# Fitting a minibinder to ribosomal RNA methyltransferase H

A protein surface that mixes oily and charged side chains sets a binder two tasks at once. It has to cover the leucines and aromatic rings, and it has to do so without stranding nearby glutamates and arginines away from water with no partner. That was the problem posed by this site on ribosomal RNA large subunit methyltransferase H, from a bacterium of the candidate phyla.

Target sequence: MFKISIICLGKFKEQAYIDLEKEYLKRLSPFGKIKILELPEIGYNKQGEVERVKEKEAELIRKHLPEGAIVILMQENGTLRDSIEFAATLDRLTSLGQELVFVIGSGVGLHPSLMDVANYTFSLSKLTFPHNFARILLLEQIYRAGTIISGKEYHK

Starting binder, a helical design of 67 residues: GVPEARRDAAEAAAFVVQAFADPNDPAYQQRLVDALEREVGRSREPSDLELVLVRLLKERLEYLRSQ

Folding the sequences together gives this model.
């Protein structure tokens, strides 16, 4: 059974994101415990402050990482897996009883220093998506993984 | 150019259609394709990608709720 937390930054503004996230969490409940930890974005008024924002967001993320969890950074340059490979990876990692923590950055991206605490870096696509959409894609991939691991026909 | 920007949005949206695919429901898959083609055909600027994506999210939500 899954033990997954998703740490993300910022709030959804579009109702479609909010409603779809709720639907995924409802449908994921048979596969285990899935939590979303929505941290506040750090605002900035000047373009020159982006690096400082990234640093502050990284500090906030580190503060919320559970001890002993497997930390997975979601980055465009991370390892790309298809749905079958992703499911196999999740099955292997969760069978050890450890919590998986996926980290999705804000629009400014993740500070490189987070690599010091990361176990893996994954990508959902070589394409660039808005960070709010990446959160939905991750939920879809976890949902597919749950159905594949349980032997459901959804993925076929 | 404008044709290149439309192609990039179409590629992103096509990836999303595949990500939401259900091989056991070709009617649903066709609805996703139809929504993609309609929304990309209406897009005039590269910034319209988010609007296309939101439409595909709505189709996904309706499908999940119908299951």
């Amino acid at each position: 059974m899954f033990k997954i937390s998703i740490i993300c930054l910022g709030k959804f503004k579009e109702q479609a994101y909010i409603d779809l996230e709720k639907e995924y969490l409802k449908r994921l409940s048979p596969f285990g415990k899935i939590k979303i930890l929505e941290l506040p974005e750090i605002g900035y008024n000047k373009q020159g402050e982006v690096e400082r924002v990234k640093e502050k967001e990284a500090e906030l993320i580190r503060k919320h990482l559970p001890e002993g969890a497997i930390v997975i950074l979601m980055q465009e340059n991370g390892t790309l897996r298809d749905s079958i490979e992703f499911a196999a990876t999740l099955d292997r990692l969760t069978s050890l009883g450890q919590e998986l923590v996926f980290v999705i950055g804000s629009g400014v991206g993740l500070h490189p220093s987070l690599m010091d605490v990361a176990n893996y870096t994954f990508s959902l696509s070589k394409l660039t998506f808005p960070h709010n959409f990446a959160r939905i894609l991750l939920l879809e991939q976890i949902y597919r993984a749950g159905t594949i691991i349980s032997g459901k026909e959804y993925h076929k | 150019g404008v044709p290149e920007a439309r192609r990039d949005a179409a590629e992103a949206a096509a990836f999303v259609v595949q990500a939401f695919a259900d091989p056991n429901d070709p009617a649903y898959q066709q609805r996703l394709v139809d929504a993609l083609e309609r929304e990309v055909g209406r897009s005039r600027e590269p910034s319209d990608l988010e609007l296309v994506l939101v439409r595909l999210l709505k189709e996904r939500l309706e499908y999940l709720r119908s299951q």

All structures and binding changes here came from computer prediction, and none was measured in the lab. Each round made one or two replacements in the binder and compared the result with the parent sequence, the best design up to that point.

Round 1. Asp22→Leu changed a loop residue with no lasting hold on the target. It came with Leu64→Tyr in helix 3, where the leucine lay against the target's Glu23, Tyr24 and Arg27 and its backbone hydrogen-bonded to Arg27. With both in the binder, predicted affinity fell sharply. The binder docked differently, and neither new residue engaged the target. The tyrosine may have been too bulky for the leucine's place, though the loop replacement could also have contributed.

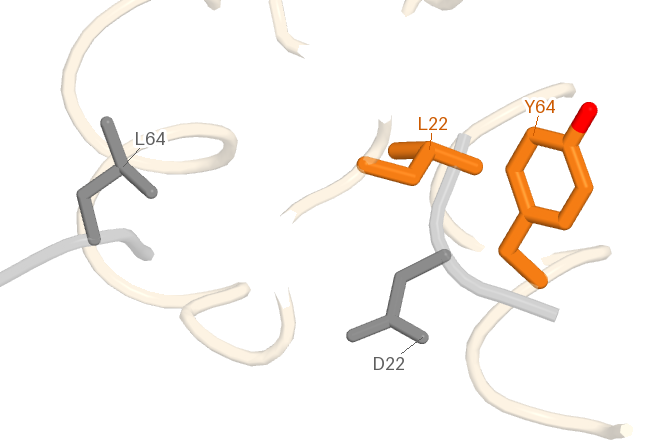
Leu64→Tyr and Asp22→Leu with the designs superimposed, old side chains in gray and new ones in orange; target residues, blue in these close-ups, are too distant to be drawn here. Each close-up shows one of several predicted models, with close polar atoms joined by dashes; the text goes by what most predictions agree on, which may be fewer bonds.

Round 2. Asp8→Glu lengthened an acidic side chain in helix 1 that stood clear of the target. It was expected to weaken binding, and the parent stayed. Glu8 found no partner either. Elsewhere, the binder gained contacts with the target's Tyr17, Pro130 and Leu137, while its Leu57 lost the target's Ala16. These shifts do not readily explain the decline.

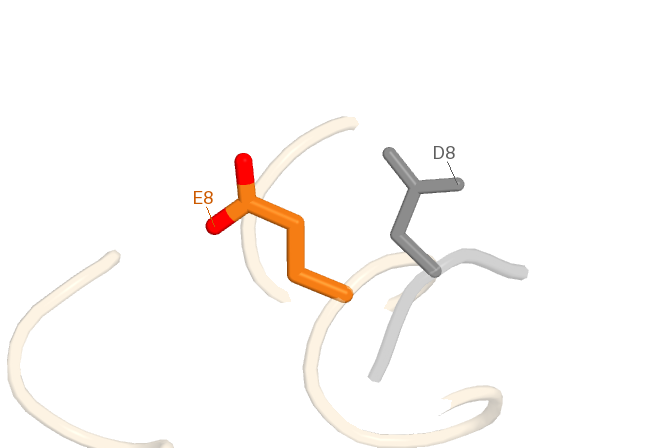
Asp8→Glu, with no target residue near enough to draw.

Round 3. Asn24→Ser shortened a loop residue that only grazed the target's Glu153. In the prediction, this variant's binding fell far short of the parent's. Ser24 made no lasting contact, and the binder shifted on the target. So faint a contact seems too little to account for the loss, and the asparagine may instead have helped shape its own loop.

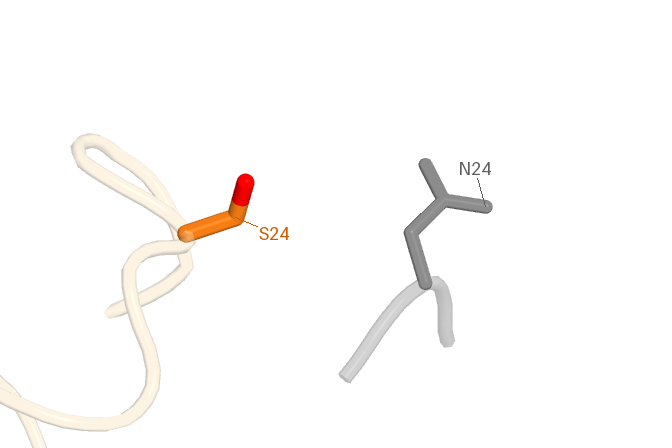
Asn24→Ser with the designs superimposed and no target residue in drawing range.

Round 4. Glu11→Leu put a hydrophobic side chain in helix 1 where the glutamate had brushed the target's Leu127. Following this replacement, the binder was predicted to bind much less tightly. No reliable docking emerged, so there were no new contacts to inspect. Offering one leucine to another was evidently not enough, perhaps because this position was mostly exposed to water.

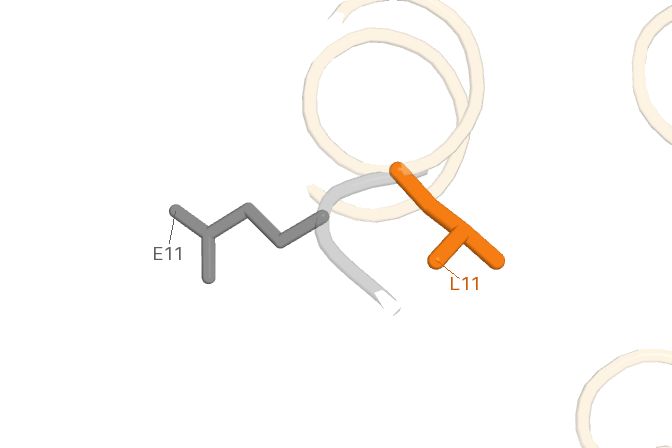
Glu11→Leu overlaid on the parent's pose, with no target residue close enough to show.

Round 5. Ala19→Leu and Phe20→Met changed neighbors in helix 1. The backbone of Ala19 hydrogen-bonded to the target's Arg144, and Phe20 rested against the target's Glu140. When both went in, computed affinity dropped steeply. Leu19 kept the hydrogen bond and reached the target's Leu137, Glu140 and Gln141, but Met20 only skimmed its surroundings. The binder's Leu53 and Leu57 also lost the target's Pro130 and Ala16, respectively. The larger leucine may have propped the surfaces apart, or the flexible methionine may have been a poor substitute for a flat ring.

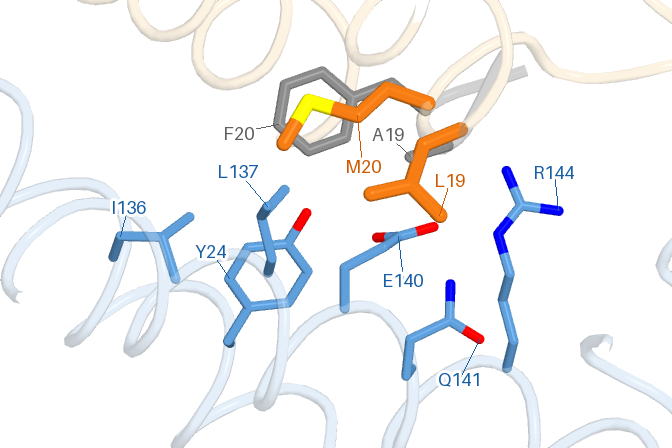
Ala19→Leu and Phe20→Met beside the target's Tyr24, Ile136, Leu137, Glu140, Gln141 and Arg144.

Round 6. Glu50→Asp shortened a helix 3 residue that leaned on the target's Tyr17 and hydrogen-bonded to it. The replacement was expected to weaken binding greatly. Asp50 lost Tyr17 and merely grazed the target's Pro130, and a new contact between the binder's Phe15 and the target's Leu137 did not compensate. The charge was unchanged, so the likely problem was reach, since aspartate is one methylene shorter.

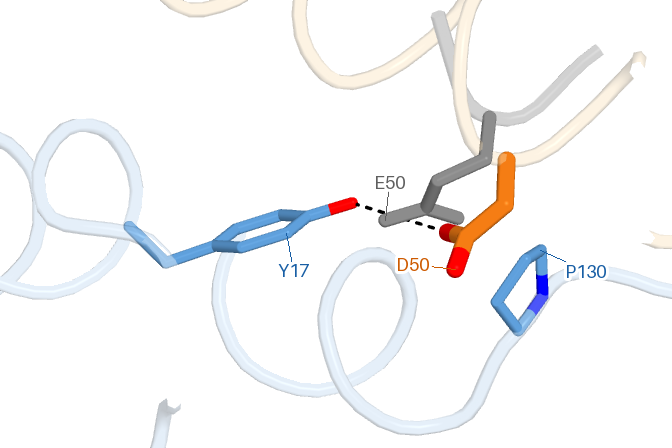
Glu50→Asp with the target's Tyr17 and Pro130.

Round 7. Val16→Ile and Leu61→Phe enlarged two hydrophobic residues. Val16 touched the target's Phe129 and Phe133, while Leu61 lay across its Asp19, Leu20 and Glu23. The variant's modelled binding badly underperformed the parent's. Ile16 kept only Phe133, Phe61 came away from the target, and the binder's Leu57 lost the target's Ala16. Both larger residues touched less than their predecessors, which suggests that at least one had no room to grow.

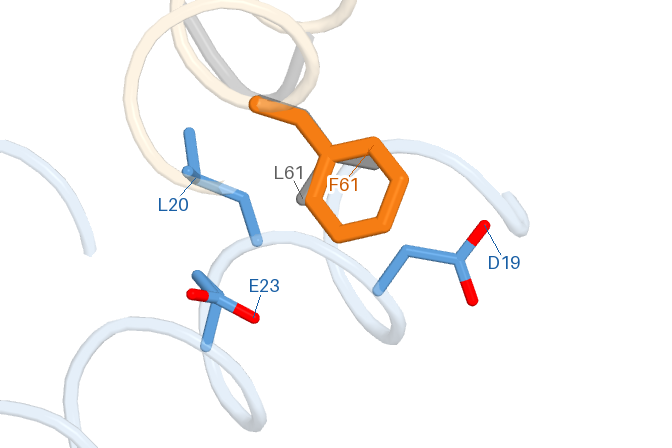
Leu61→Phe with the target's Asp19, Leu20 and Glu23.

Round 8. Ala19→Asn and Asn24→Gln changed the residue whose backbone bonded to the target's Arg144 and the one that brushed its Glu153. Following these replacements, the binder was predicted to hold the target far more weakly. It had no dependable placement. An amide at position 19 might have been costly to bury, but position 24 had already proved sensitive on its own, so the cause remained open.

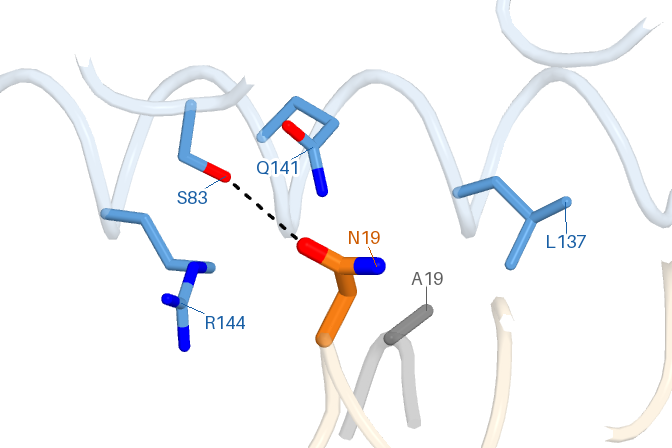
Ala19→Asn with the target's Ser83, Leu137, Gln141 and Arg144.

Round 9. Ala12→Lys lengthened a helix 1 residue that touched the target's Phe129, and Glu45→Arg reversed a loop charge away from the interface. With the pair in place, predicted affinity rose, and this variant became the parent sequence. Lys12 lay along the target's Leu127 and Phe129 and hydrogen-bonded to the backbone of its Thr128. The binder's Glu11 also settled against Leu127, while Arg45 remained out of contact. Lysine plausibly suited this target loop by offering a hydrocarbon stem to the side chains and an amino tip to the backbone, although Arg45 may have helped indirectly.

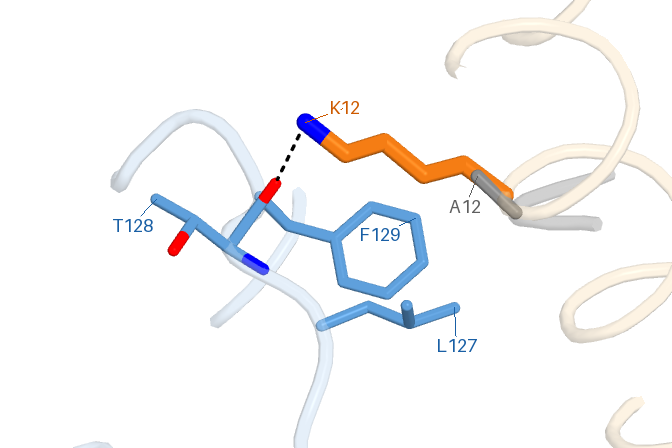
Ala12→Lys with the target's Leu127, Thr128 and Phe129.

Round 10. Ala21→Tyr placed a large ring on a loop residue whose backbone hydrogen-bonded to the target's Arg144. It was expected to weaken binding relative to the new parent. Tyr21 kept that bond but added no contact. The interface does not explain the loss, though the ring may have been awkward for the loop to accommodate.

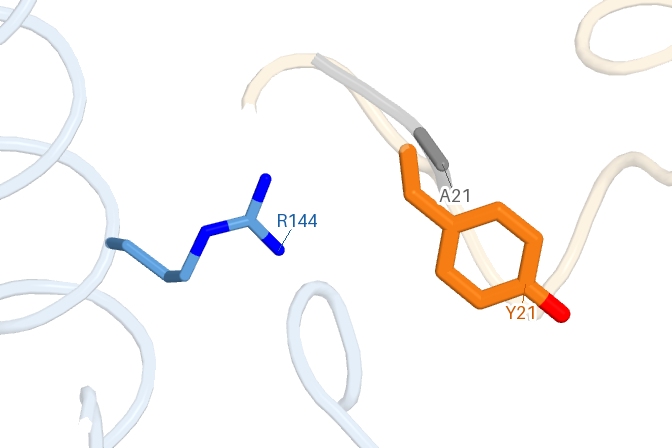
Ala21→Tyr beside the target's Arg144.

Round 11. Lys12→Leu replaced the residue spanning the target's Leu127, Thr128 and Phe129, and Pro26→Val changed a helix 2 residue outside the interface. This variant's predicted binding trailed the parent's by a wide margin. No trustworthy complex formed in the model. A leucine side chain cannot donate the hydrogen bond to Thr128, and losing the proline may separately have loosened the start of helix 2.

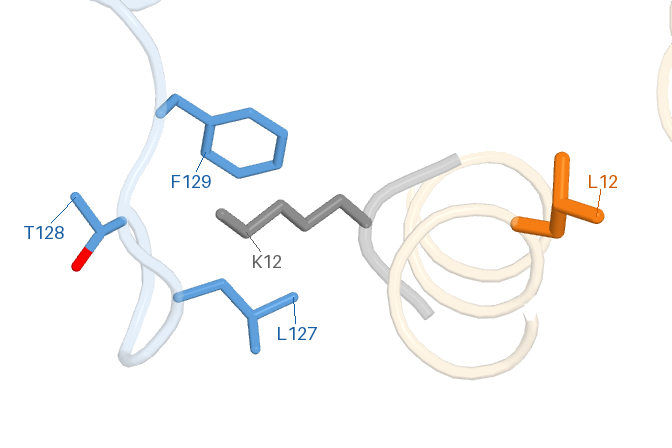
Lys12→Leu overlaid on the parent's pose, with the target's Leu127, Thr128 and Phe129.

Round 12. Phe20→Met was paired with Leu49→Phe. In this parent, Phe20 nestled against the target's Phe133, Ile136 and Glu140, while Leu49 lightly touched its Pro130. Following the two replacements, the binder was expected to bind much less tightly. Its position on the target was left unresolved. Methionine at 20 had now appeared in two poor variants, hinting that the ring mattered, but it was never tested alone.

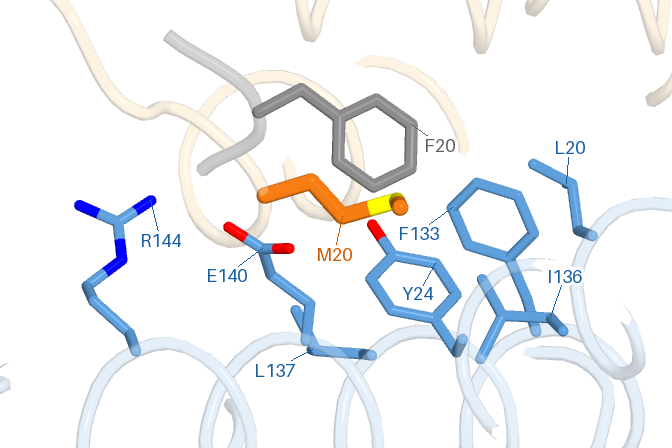
Phe20→Met among the target's Leu20, Tyr24, Phe133, Ile136, Leu137, Glu140 and Arg144.

Round 13. Leu36→Ala trimmed a helix 2 residue that had no regular contact with the target. When it went into the binder, computed affinity plunged, and the parent was kept. The model could not settle on a binding arrangement. Any effect was presumably indirect, perhaps through the way this parent's helices fitted together.

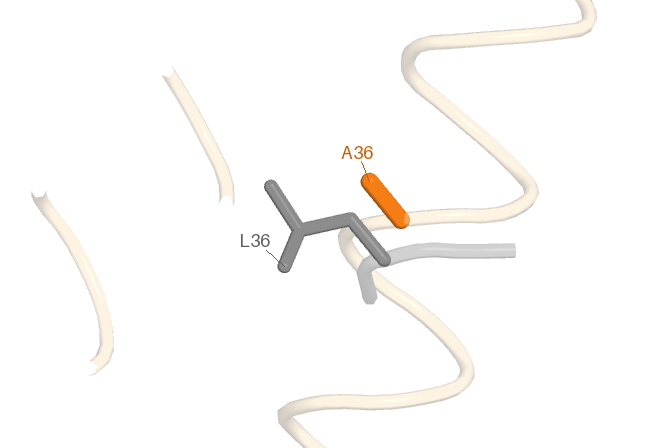
Leu36→Ala overlaid on the parent's pose, with no target residue nearby to draw.

Round 14. Leu64→Ala and Arg65→Lys altered the end of helix 3. Leu64 covered the target's Glu23, Tyr24 and Arg27, and Arg65 formed a salt bridge with that same Glu23. Together they were expected to weaken binding severely. No credible docking remained. Alanine offers much less surface than leucine, and lysine keeps arginine's charge but not its hydrogen-bonding geometry, so either could have loosened this end.

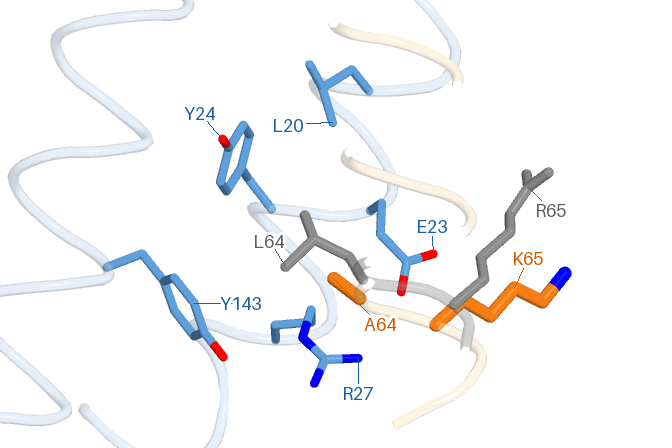
Leu64→Ala and Arg65→Lys overlaid on the parent's pose, with the target's Leu20, Glu23, Tyr24, Arg27 and Tyr143.

Round 15. Lys12→Pro and Ala19→Ser changed the helix 1 residues that hydrogen-bonded to the target's Thr128 and Arg144, respectively. The variant's modelled binding came out far below the parent's. Neither new residue held the target. The binder's Glu11 and Phe15 also lost the target's Leu127, and its Ala21 lost the bond to Arg144. Proline lacks the backbone NH that a helix relies on, so a distorted helix 1 would fit these losses, though the serine cannot be ruled out.

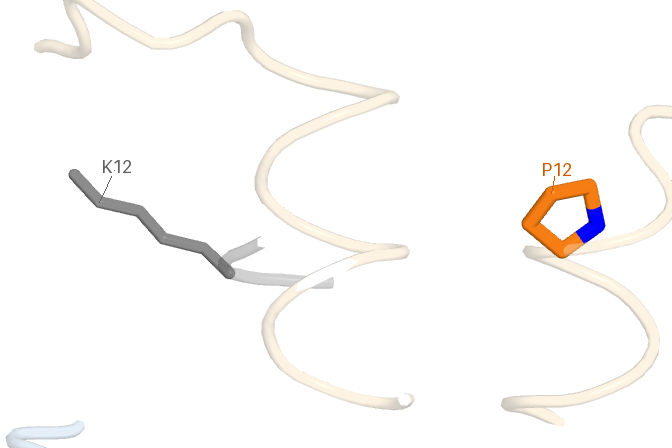
Lys12→Pro with the designs superimposed and no target residue within drawing distance.

Round 16. Leu57→Val shrank a helix 3 residue surrounded by the target's Ala16, Tyr17, Leu20, Phe133 and Ile136. It came with Glu62→Ser, which lay off the interface. Following these replacements, the binder was predicted to bind more tightly, and both passed into the parent sequence. Val57 kept all those neighbors except Ile136, and Ser62 stayed clear of the target. The binder's Glu50 let go of Tyr17, and its Arg60 lost a hydrogen bond to the target's Tyr24. Such losses do not explain a gain. Valine may have fitted more comfortably, or removing the charge at 62 may have helped.

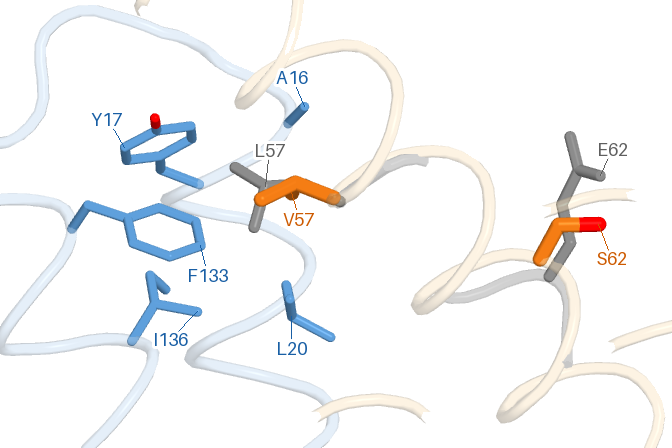
Leu57→Val and Glu62→Ser, with the target's Ala16, Tyr17, Leu20, Phe133 and Ile136.

Round 17. Lys12→Phe and Arg65→Tyr exchanged positive charges for aromatic rings. Lys12 still held the target's Leu127, Thr128 and Phe129, whereas Arg65 now only brushed its Asp19, Glu23 and Arg27. With both rings in the binder, predicted affinity fell a long way. The model offered no convincing complex. Phenylalanine could not have kept the bond to Thr128, and tyrosine gave up a charge near the target's acidic residues, so both were plausible causes.

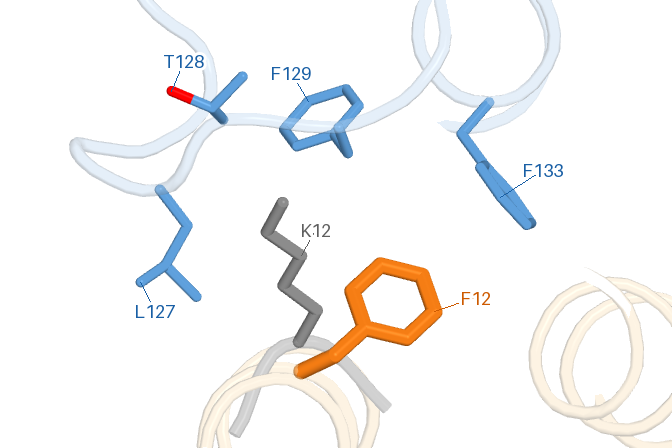
Lys12→Phe with the target's Leu127, Thr128, Phe129 and Phe133.

Round 18. Leu36→Ala was made again, now in the parent carrying Val57 and Ser62, where Leu36 still did not engage the target. This time it was expected to improve binding, and it was kept. Ala36 made no target contact either, so the interface offers no explanation. The only differences from round 13 were at positions 57 and 62, which may have changed how the binder's helices settled around the smaller residue.

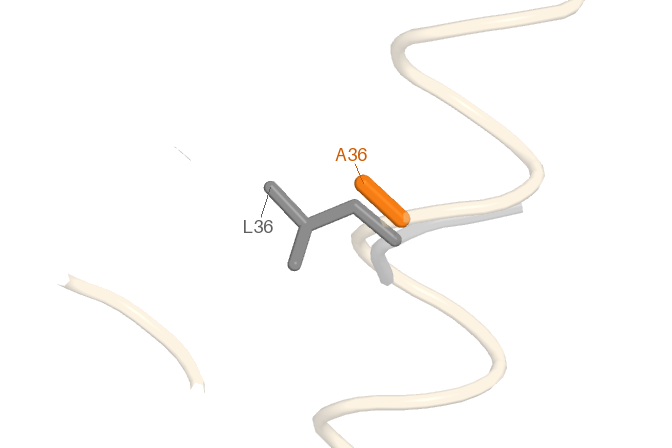
Leu36→Ala, with no target residue close enough to appear.

The design from round 18 was the best overall. It carried Ala12→Lys, Leu36→Ala, Glu45→Arg, Leu57→Val and Glu62→Ser, and it was predicted to bind far better than the starting design, with a confidently modelled interface.

Final binder: GVPEARRDAAEKAAFVVQAFADPNDPAYQQRLVDAAEREVGRSRRPSDLELVLVRLVKERLSYLRSQ

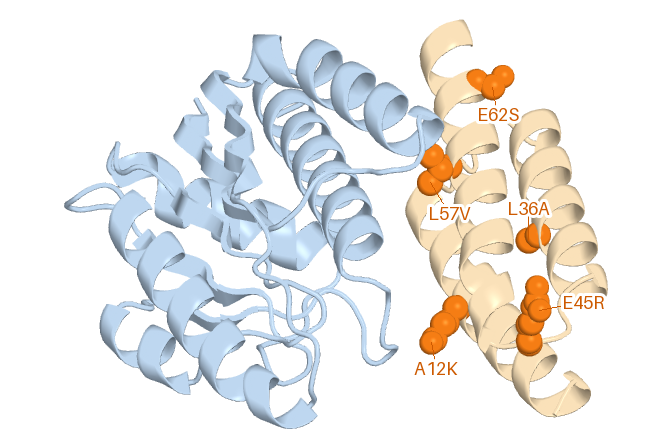
The final complex, with the target in pale blue, the binder in pale orange and the side chains that differ from the start as orange spheres.

The predictions favored a binder that covered this site with closely fitted hydrophobic side chains on helices 1 and 3. In helix 1, Phe15, Val16 and Phe20 together covered the target's Leu127, Phe129, Phe133, Ile136 and Leu137. In helix 3, compact aliphatic residues at 53, 54, 57, 61 and 64 ran from the target's Pro130 and Phe133 across its Tyr17 and Leu20 to Tyr24 and Arg27.

The favored polar residues were those long enough to reach a partner. The binder's Lys12 bonded to the backbone of the target's Thr128, and Arg60 paired with the target's Glu140. Glu50, whose hydrogen bond to the target's Tyr17 was present again in the final model, did much better than aspartate when the two were compared. Alanine served at 19 and 21, where the binder's backbone did the bonding to the target's Arg144.

The predictions argued against leucine at 11, serine at 24, tyrosine at 21 and even the mild step to glutamate at 8. With less certainty, because the replacements came in pairs, they also disfavored extra bulk at 16, 19, 61 and 64, and giving up Lys12, Phe20 or Leu64. Positions away from the target could not be treated as free, and alanine at 36 was favored only once Val57 and Ser62 were in place.